# Changing a nanobody against a NUDIX domain protein

The target is a NUDIX domain-containing protein from Chloroflexota.

Target sequence: MAGKRDFGMGQIVEAVSAGAIILREVEGKLKIALAQHQKSPDDWALPKGHVEPGETIEQTARREVYEETGLSNIQLIKYLGLVTRQSVRDTGVIQLKKIHYYLAYSPIGHSEELPTDAKFKGVAWFTPEEILALVPHKEDLTFLKEQLEPLFS

Starting nanobody, numbered sequentially along its chain: QVQLQESGGGSVQAGGSLRLSCVASGSTSNILITDWYRQAPGKQRELVAGISIDDNIQYGDFVKGRFTISRDNAKNTVYLQMDSLKPEDTAVYYCAALVVTGRWERTEYWGHGTQVTVSS

Modelled complex:
Amino acid sequence: MAGKRDFGMGQIVEAVSAGAIILREVEGKLKIALAQHQKSPDDWALPKGHVEPGETIEQTARREVYEETGLSNIQLIKYLGLVTRQSVRDTGVIQLKKIHYYLAYSPIGHSEELPTDAKFKGVAWFTPEEILALVPHKEDLTFLKEQLEPLFS
Amino acid sequence: QVQLQESGGGSVQAGGSLRLSCVASGSTSNILITDWYRQAPGKQRELVAGISIDDNIQYGDFVKGRFTISRDNAKNTVYLQMDSLKPEDTAVYYCAALVVTGRWERTEYWGHGTQVTVSS
């Protein structure tokens, strides 16, 4: 018995999204925005969504932030990087989700903070510790720890 | 322990130009955003322009292409080039820096401001 096994690969379908980790000063501390889903008070997410035809990644991030939180005129600080998630569809197709995140700042008073996307009902601001309990995907949490802590330590 | 010093303000006729400078000194490596704000008598302070550590730029809506923000990292200086000045641009202009220190604590540093006066 010798040699490596060959692994067959199913078809890979990519979906590209962009969003932002948005900071705001609340009582002298920086907090992060999460969008609240309409159907559940405990269902929070980083604002992000699919790239539309003709959009850059930056344009997508700004649009999805506005749609899901109502935050406009956010000040981009830097591109943070990419979160990758994989899943396998019932057909055996591998779905590769690529989510680009920017770091941004949203000053108080520049936005009405009313989502235009019907799936969302509002935005709230959380400490980094609170984010760890609220963001459901471990890939997002790993990304947050790896990309944000060097900037603030 | 960041200090910000503005310069370049003054009086100019409508249609004229001024270039403001904001020199940063001290522990400048942790500045994430440098902004220019302005405040006219009786009005709220408003964002004019901002530039991030990664050179992302944002302007206030009233700027409409008349002002340009830039940075020279070798000199720790952020500039605001103001062209086509109007009397309503008359204000004190402030440089501000967003610095993050410690775990998620924000420190905001402000200069003393520089007066810009635009006469008709």

Nothing here is measured in a lab: every structure and every effect is a computer prediction.

1. Suppose the binder takes I53→F. Is binding predicted to drop? No, it is predicted to stay about level. In the binder's CDR2 loop, I53 only grazes target I77, while the larger phenylalanine rests against both I77 and K78. Binder N56 also gains contact with I77. The extra contact brings no clear advantage, so the starting design remains the best design so far.

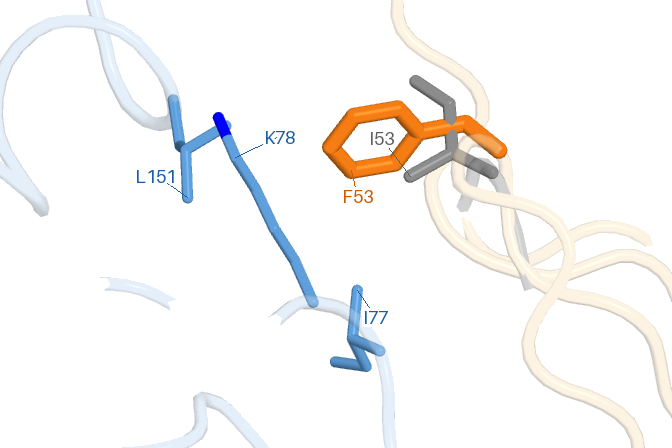
I53→F beside target I77, K78 and L151, with the old side chain in gray, the new one in orange and target residues in blue. Only one of the repeated predictions is pictured each time, with dashes for its possible hydrogen bonds; a bond that most other predictions lack is treated as absent in the text.

2. Are L32→Y and D54→W together predicted to be beneficial, detrimental or neutral? Strongly detrimental, and both are discarded. Binder L32, in CDR1, lies against target I77, and D54, in CDR2, against target K78. With both replaced, the binder can no longer be placed reliably on the target. Two bulky rings may crowd this strand, though either change alone could be responsible.

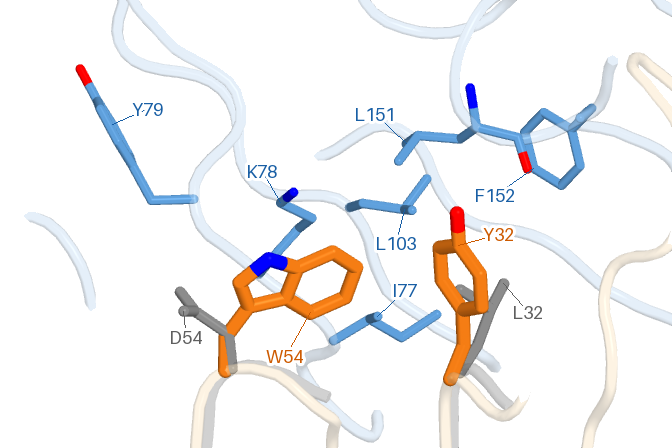
L32→Y and D54→W, overlaid near target I77, K78, Y79 and F152.

3. Does E108→R, in CDR3, help or hurt predicted binding? Neither. Binder E108 sits close to target E25, putting two negative charges together. Arginine removes that pairing but only brushes target E25 and Y105, while binder W104 picks up a contact with target L23. Relieving the repulsion appears to be worth little in this setting, and E108 stays.

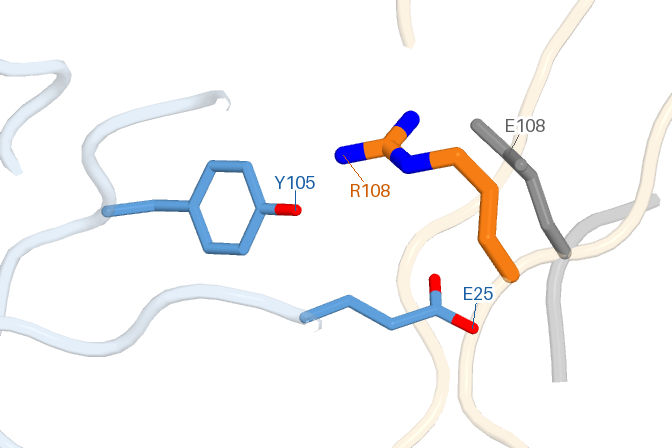
E108→R with target E25 and Y105.

4. If I33→M and I51→T go in together, is binding expected to weaken? No, it is expected to hold about steady, and neither is kept. Binder I33, in CDR1, nestles against target Q75, I77 and Y105. Methionine lets go of I77 but holds the other two, suggesting that a flexible nonpolar chain can stand in here. Binder position 51, in CDR2, makes no lasting target contact with either side chain.

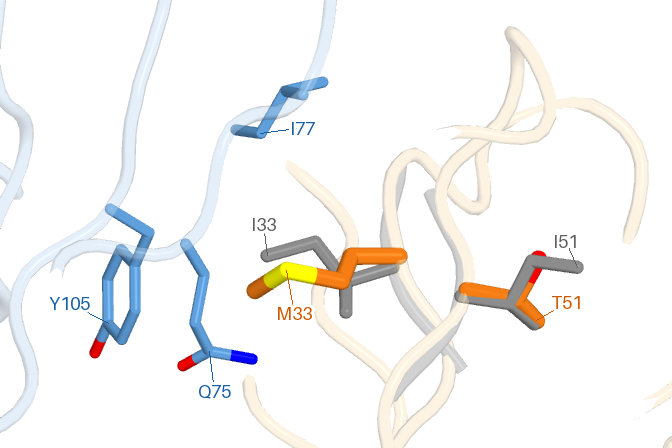
I33→M and I51→T, shown with target Q75, I77 and Y105.

5. Which describes the predicted effect of G50→P with G102→A: beneficial, detrimental or neutral? Detrimental, by a wide margin. Binder G50, in CDR2, lightly touches target Q75, and G102, in CDR3, lightly touches target F152. The variant has no dependable binding position, which such faint contacts do not explain. Glycine allows backbone shapes that other residues resist, so one or both loops may need it. Both glycines stay.

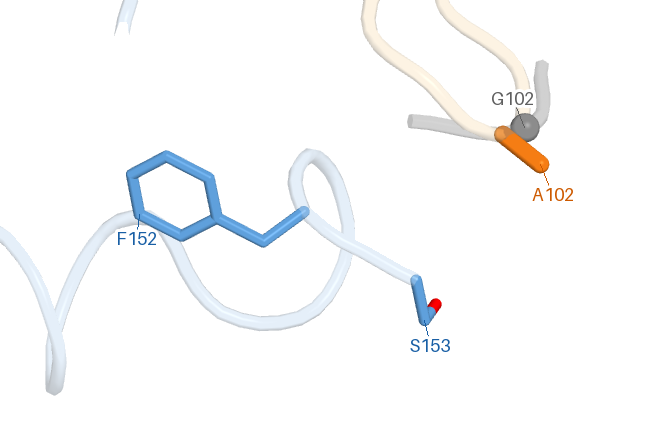
G102→A near target F152 and S153.

6. Would I33→N with E105→A help or hurt binding in the prediction? It hurts badly, and the pair is dropped. The first change puts a polar amide where binder I33 meets target Q75, I77 and Y105. The second removes the CDR3 charge that forms a salt bridge with target K29. No convincing complex emerges, and the lost nonpolar contact, the lost charge or both could be the cause.

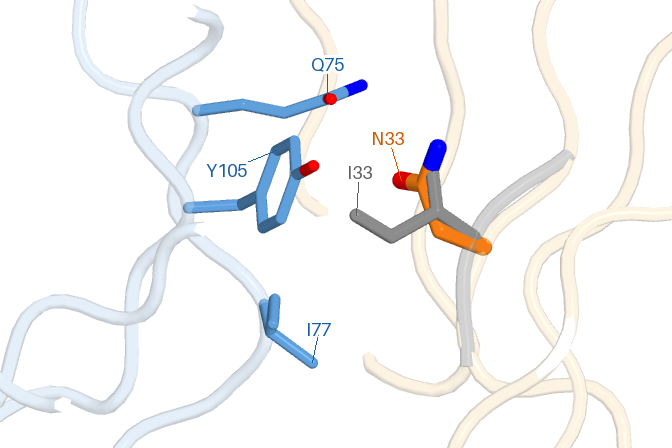
I33→N, overlaid beside target Q75, I77 and Y105.

7. Assume I51→R and D54→E are introduced. Does predicted binding fall? No, it stays about the same. Binder position 51 still has no consistent contact with the target, and glutamate at 54 leans on target K78 just as aspartate does. Keeping a negative charge beside that lysine may be why the swap is tolerated. Neither change is carried forward.

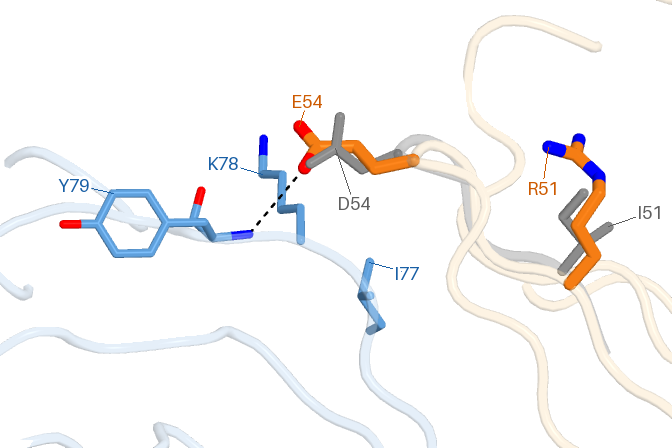
I51→R and D54→E with target I77, K78 and Y79.

8. Is I33→V computed to be beneficial, detrimental or neutral? Detrimental, so it is set aside. Isoleucine reaches target Q75, I77 and Y105, whereas valine, one carbon shorter, leaves the binder's placement uncertain. Both are nonpolar and branch next to the backbone, so this single change suggests that position 33 needs reach as well as a greasy surface. That fits the tolerance for methionine.

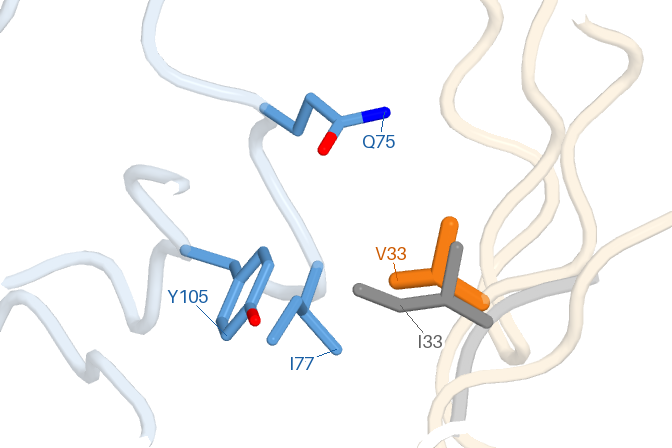
I33→V beside target Q75, I77 and Y105.

9. Does I53→T help or hurt the modelled binding? Neither, and I53 stays. The smaller, more polar threonine skims target I77 much as isoleucine does. Since phenylalanine also makes little difference, binder position 53 seems to lie at the rim of the interface, where quite different side chains can fit.

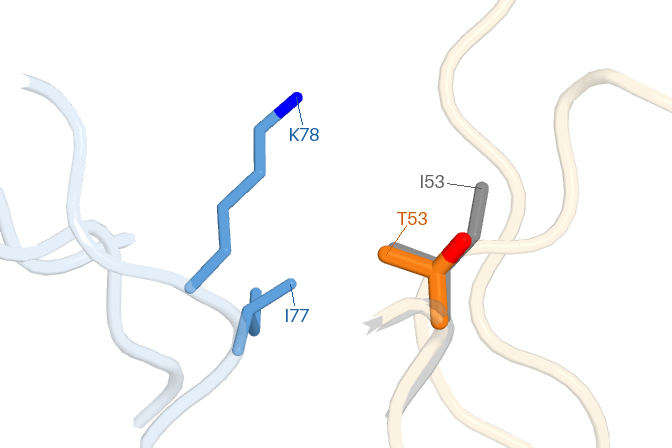
I53→T next to target I77 and K78.

10. Suppose I33→R and R103→I are made together. Is binding predicted to drop? Yes, sharply, and neither is kept. Binder I33 sits against target Q75, I77 and Y105, while R103, in CDR3, only grazes target F152. The variant finds no trustworthy fit. A long, charged arginine may be hard to bury at position 33, but the effect cannot be separated from that of losing R103.

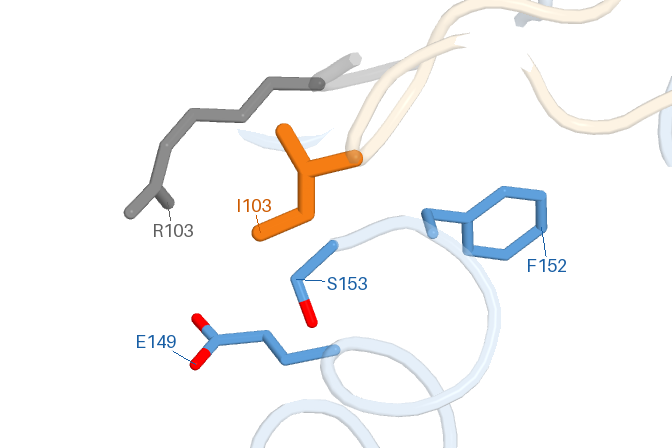
R103→I, overlaid near target E149, F152 and S153.

11. Is the predicted effect of I53→V with D54→V beneficial, detrimental or neutral? Heavily detrimental, so both are rejected. Beforehand, binder I53 brushes target I77 and D54 rests on target K78. Afterward, the complex is too uncertain to read contacts from. Because position 53 accepts both phenylalanine and threonine, suspicion falls on losing the acid beside K78, although neither valine is tested alone.

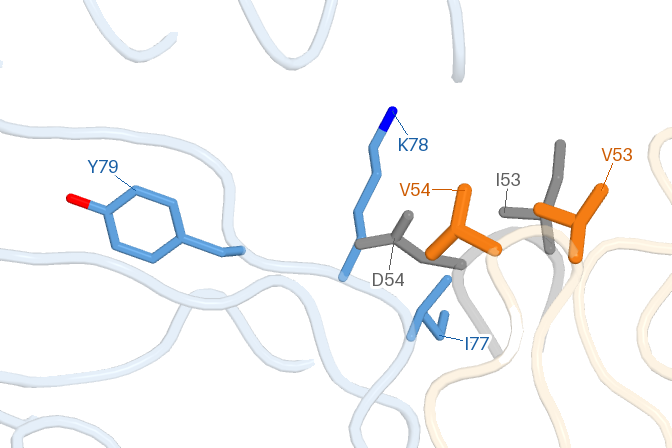
I53→V and D54→V with target I77, K78 and Y79.

12. Does I33→L help or hurt predicted binding? It helps, and this becomes the best design so far. Leucine keeps the contacts with target Q75 and Y105 and gives up I77. Elsewhere, binder E108 gains a backbone hydrogen bond with target E25 and a hydrogen bond to Y105. Leucine is the same size as isoleucine but branches farther from the backbone, which may let the loops settle more comfortably. Methionine touches the same two residues without a gain, so shape probably matters.

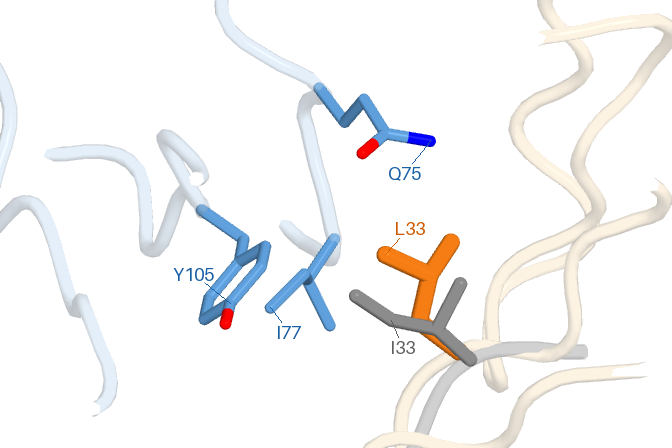
I33→L beside target Q75, I77 and Y105.

13. Assume R106→I and E108→R are added to the L33 design. Is binding predicted to drop? No, it is predicted to rise greatly, and both join the best design so far. In the L33 design, binder R106 only skims target E25 and G28, without the salt bridge to E25 it has at the start. Isoleucine instead settles against target L30 and F152, nonpolar partners that suit it. R108 stays against target Y105 but gives up E108's hydrogen bonds and its like-charge pairing with E25. The effects spread beyond these two CDR3 positions: binder L32 reaches target F152, binder R103 forms a salt bridge with target E149, and binder W104 also meets E149. Meanwhile binder V100 leaves target L151, and binder T107 leaves target E25 and L30. E108→R alone is neutral in trial 3, which points toward I106, but that trial lacks L33 and the changes may work together.

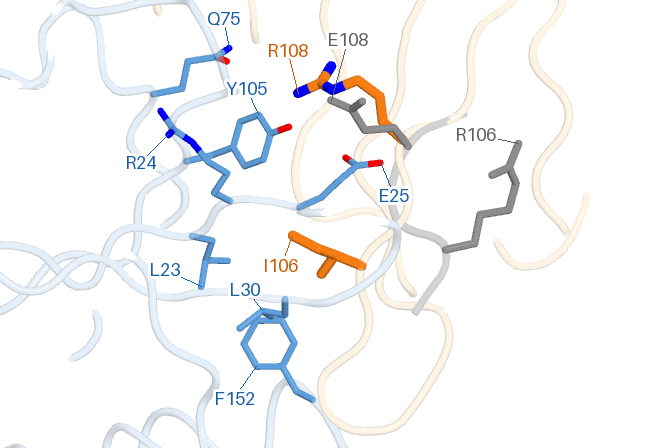
R106→I and E108→R, overlaid among target E25, L30, Y105 and F152.

14. Is W104→L predicted to be beneficial, detrimental or neutral? Detrimental, so the tryptophan stays. This CDR3 residue now spreads across target P128, L148, E149 and F152, and its backbone hydrogen-bonds to that of F152. Leucine holds only P128 and F152, without the hydrogen bond, and binder L32 loses touch with F152 as well. This largely helical patch seems to need a broad ring to cover it.

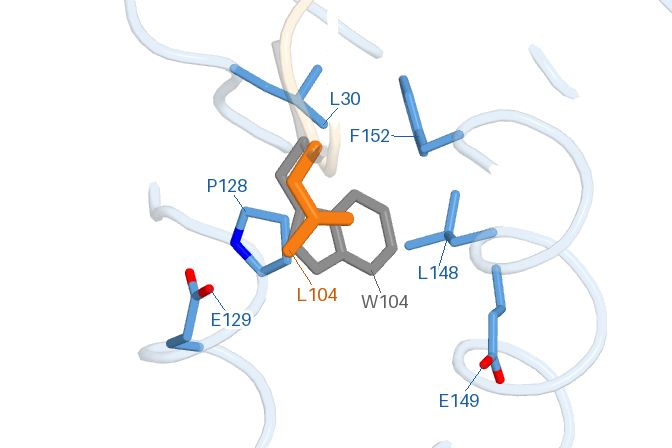
W104→L with target P128, L148, E149 and F152.

15. Does D54→E on its own help or hurt the computed binding? Neither, and D54 remains. The longer glutamate keeps the contact with target K78 and adds a salt bridge to it, but binder N56 loses its hydrogen bond to the backbone of target I77. The gain and the loss may cancel, so it is worth checking the neighbors whenever a new salt bridge appears.

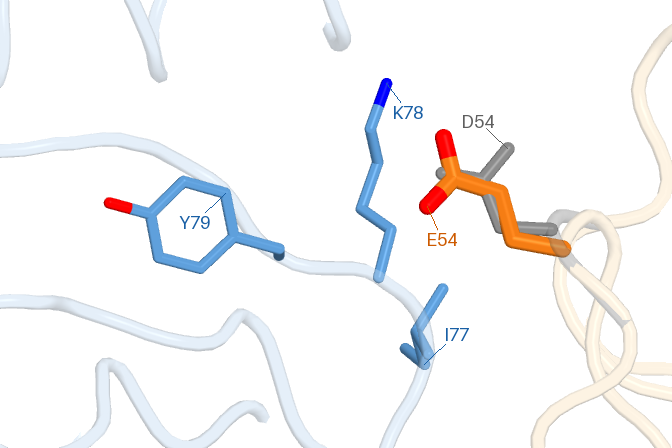
D54→E near target I77, K78 and Y79.

16. If D54→W and L98→Y are introduced, is binding expected to weaken? Yes, it is expected to weaken, and both are left out. Tryptophan extends position 54's contact from target K78 to I77 and L151, while tyrosine at 98, in CDR3, lies against target Y105 as leucine does. However, binder L32 loses target I77, binder I106 loses target F152, and binder N56 trades its hydrogen bond to the I77 backbone for simple contact. The added bulk may displace more useful interactions, though which ring does so is unresolved.

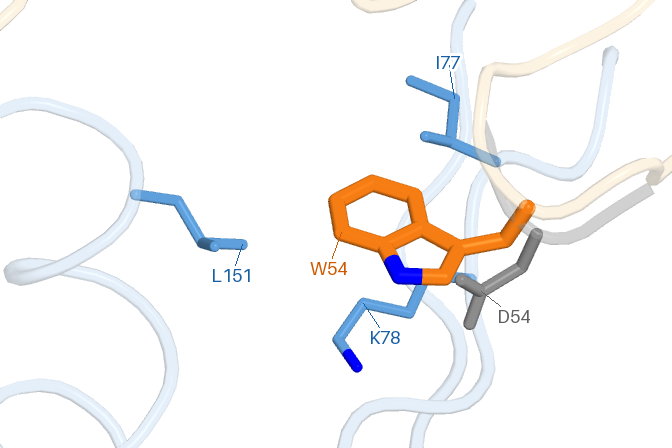
D54→W beside target I77, K78 and L151.

17. Would T107→S be beneficial, detrimental or neutral in the prediction? Neutral, and T107 is retained. In the best design so far, this CDR3 threonine has no stable target contact, and serine only brushes target E25. Removing a methyl group that is not pressed against the target plausibly costs little.

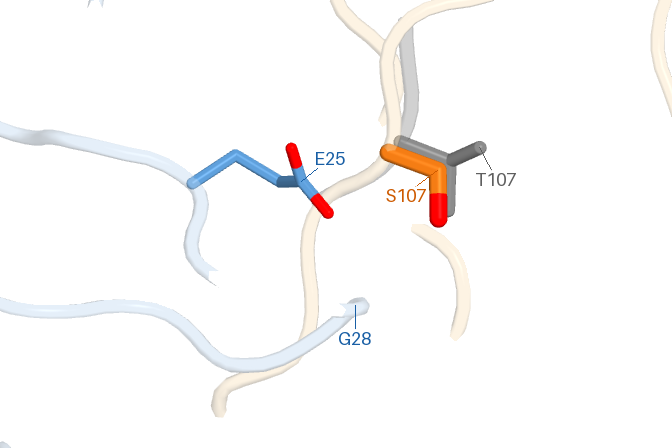
T107→S with target E25 and G28.

The best design overall carries I33→L, R106→I and E108→R. It is predicted to bind far better than the starting nanobody, and its interface is modelled with confidence.

Final sequence: QVQLQESGGGSVQAGGSLRLSCVASGSTSNILLTDWYRQAPGKQRELVAGISIDDNIQYGDFVKGRFTISRDNAKNTVYLQMDSLKPEDTAVYYCAALVVTGRWEITRYWGHGTQVTVSS

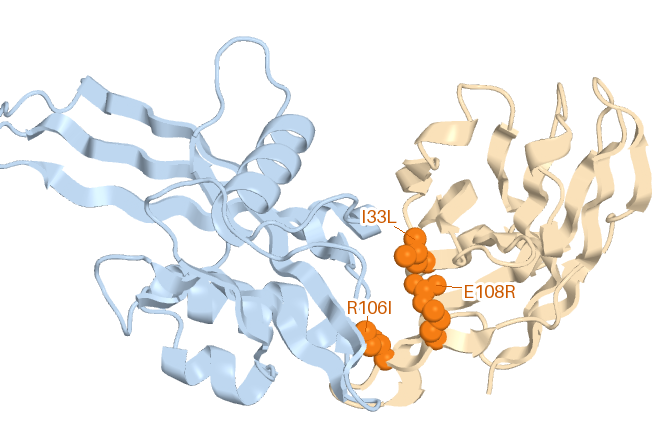
The whole final complex, with the target in pale blue, the binder in pale orange and the side chains that differ from the start as orange spheres.

So what does this target want from a binder? The predictions favor well-fitted nonpolar side chains on two neighboring patches. On the strands carrying target Q75, I77 and Y105, binder L32, L33 and L98 supply them, with leucine the best residue tried at 33. Around target F152, the favored design has a broad tryptophan at 104, valine at 100 and an isoleucine at 106 that also reaches target L30. The gain with I106 is seen only alongside R108, which rests on target Y105.

Polar contacts frame these patches. Binder S52 and N56 hydrogen-bond to the backbone of target I77, binder D35 to target Q75, and binder Q58 to target R62 and the I74 backbone, although no trial tests these four. Binder R103 pairs with target E149, and either acid suits position 54 beside target K78. Positions 51, 53 and 107 tolerate some variation without gain.

The predictions argue against shortening position 33 to valine or shrinking W104 to leucine. From paired changes only, they also caution against polar or charged residues at 33, valine or tryptophan at 54, tyrosine at 32 or 98, and replacing the glycines at 50 and 102.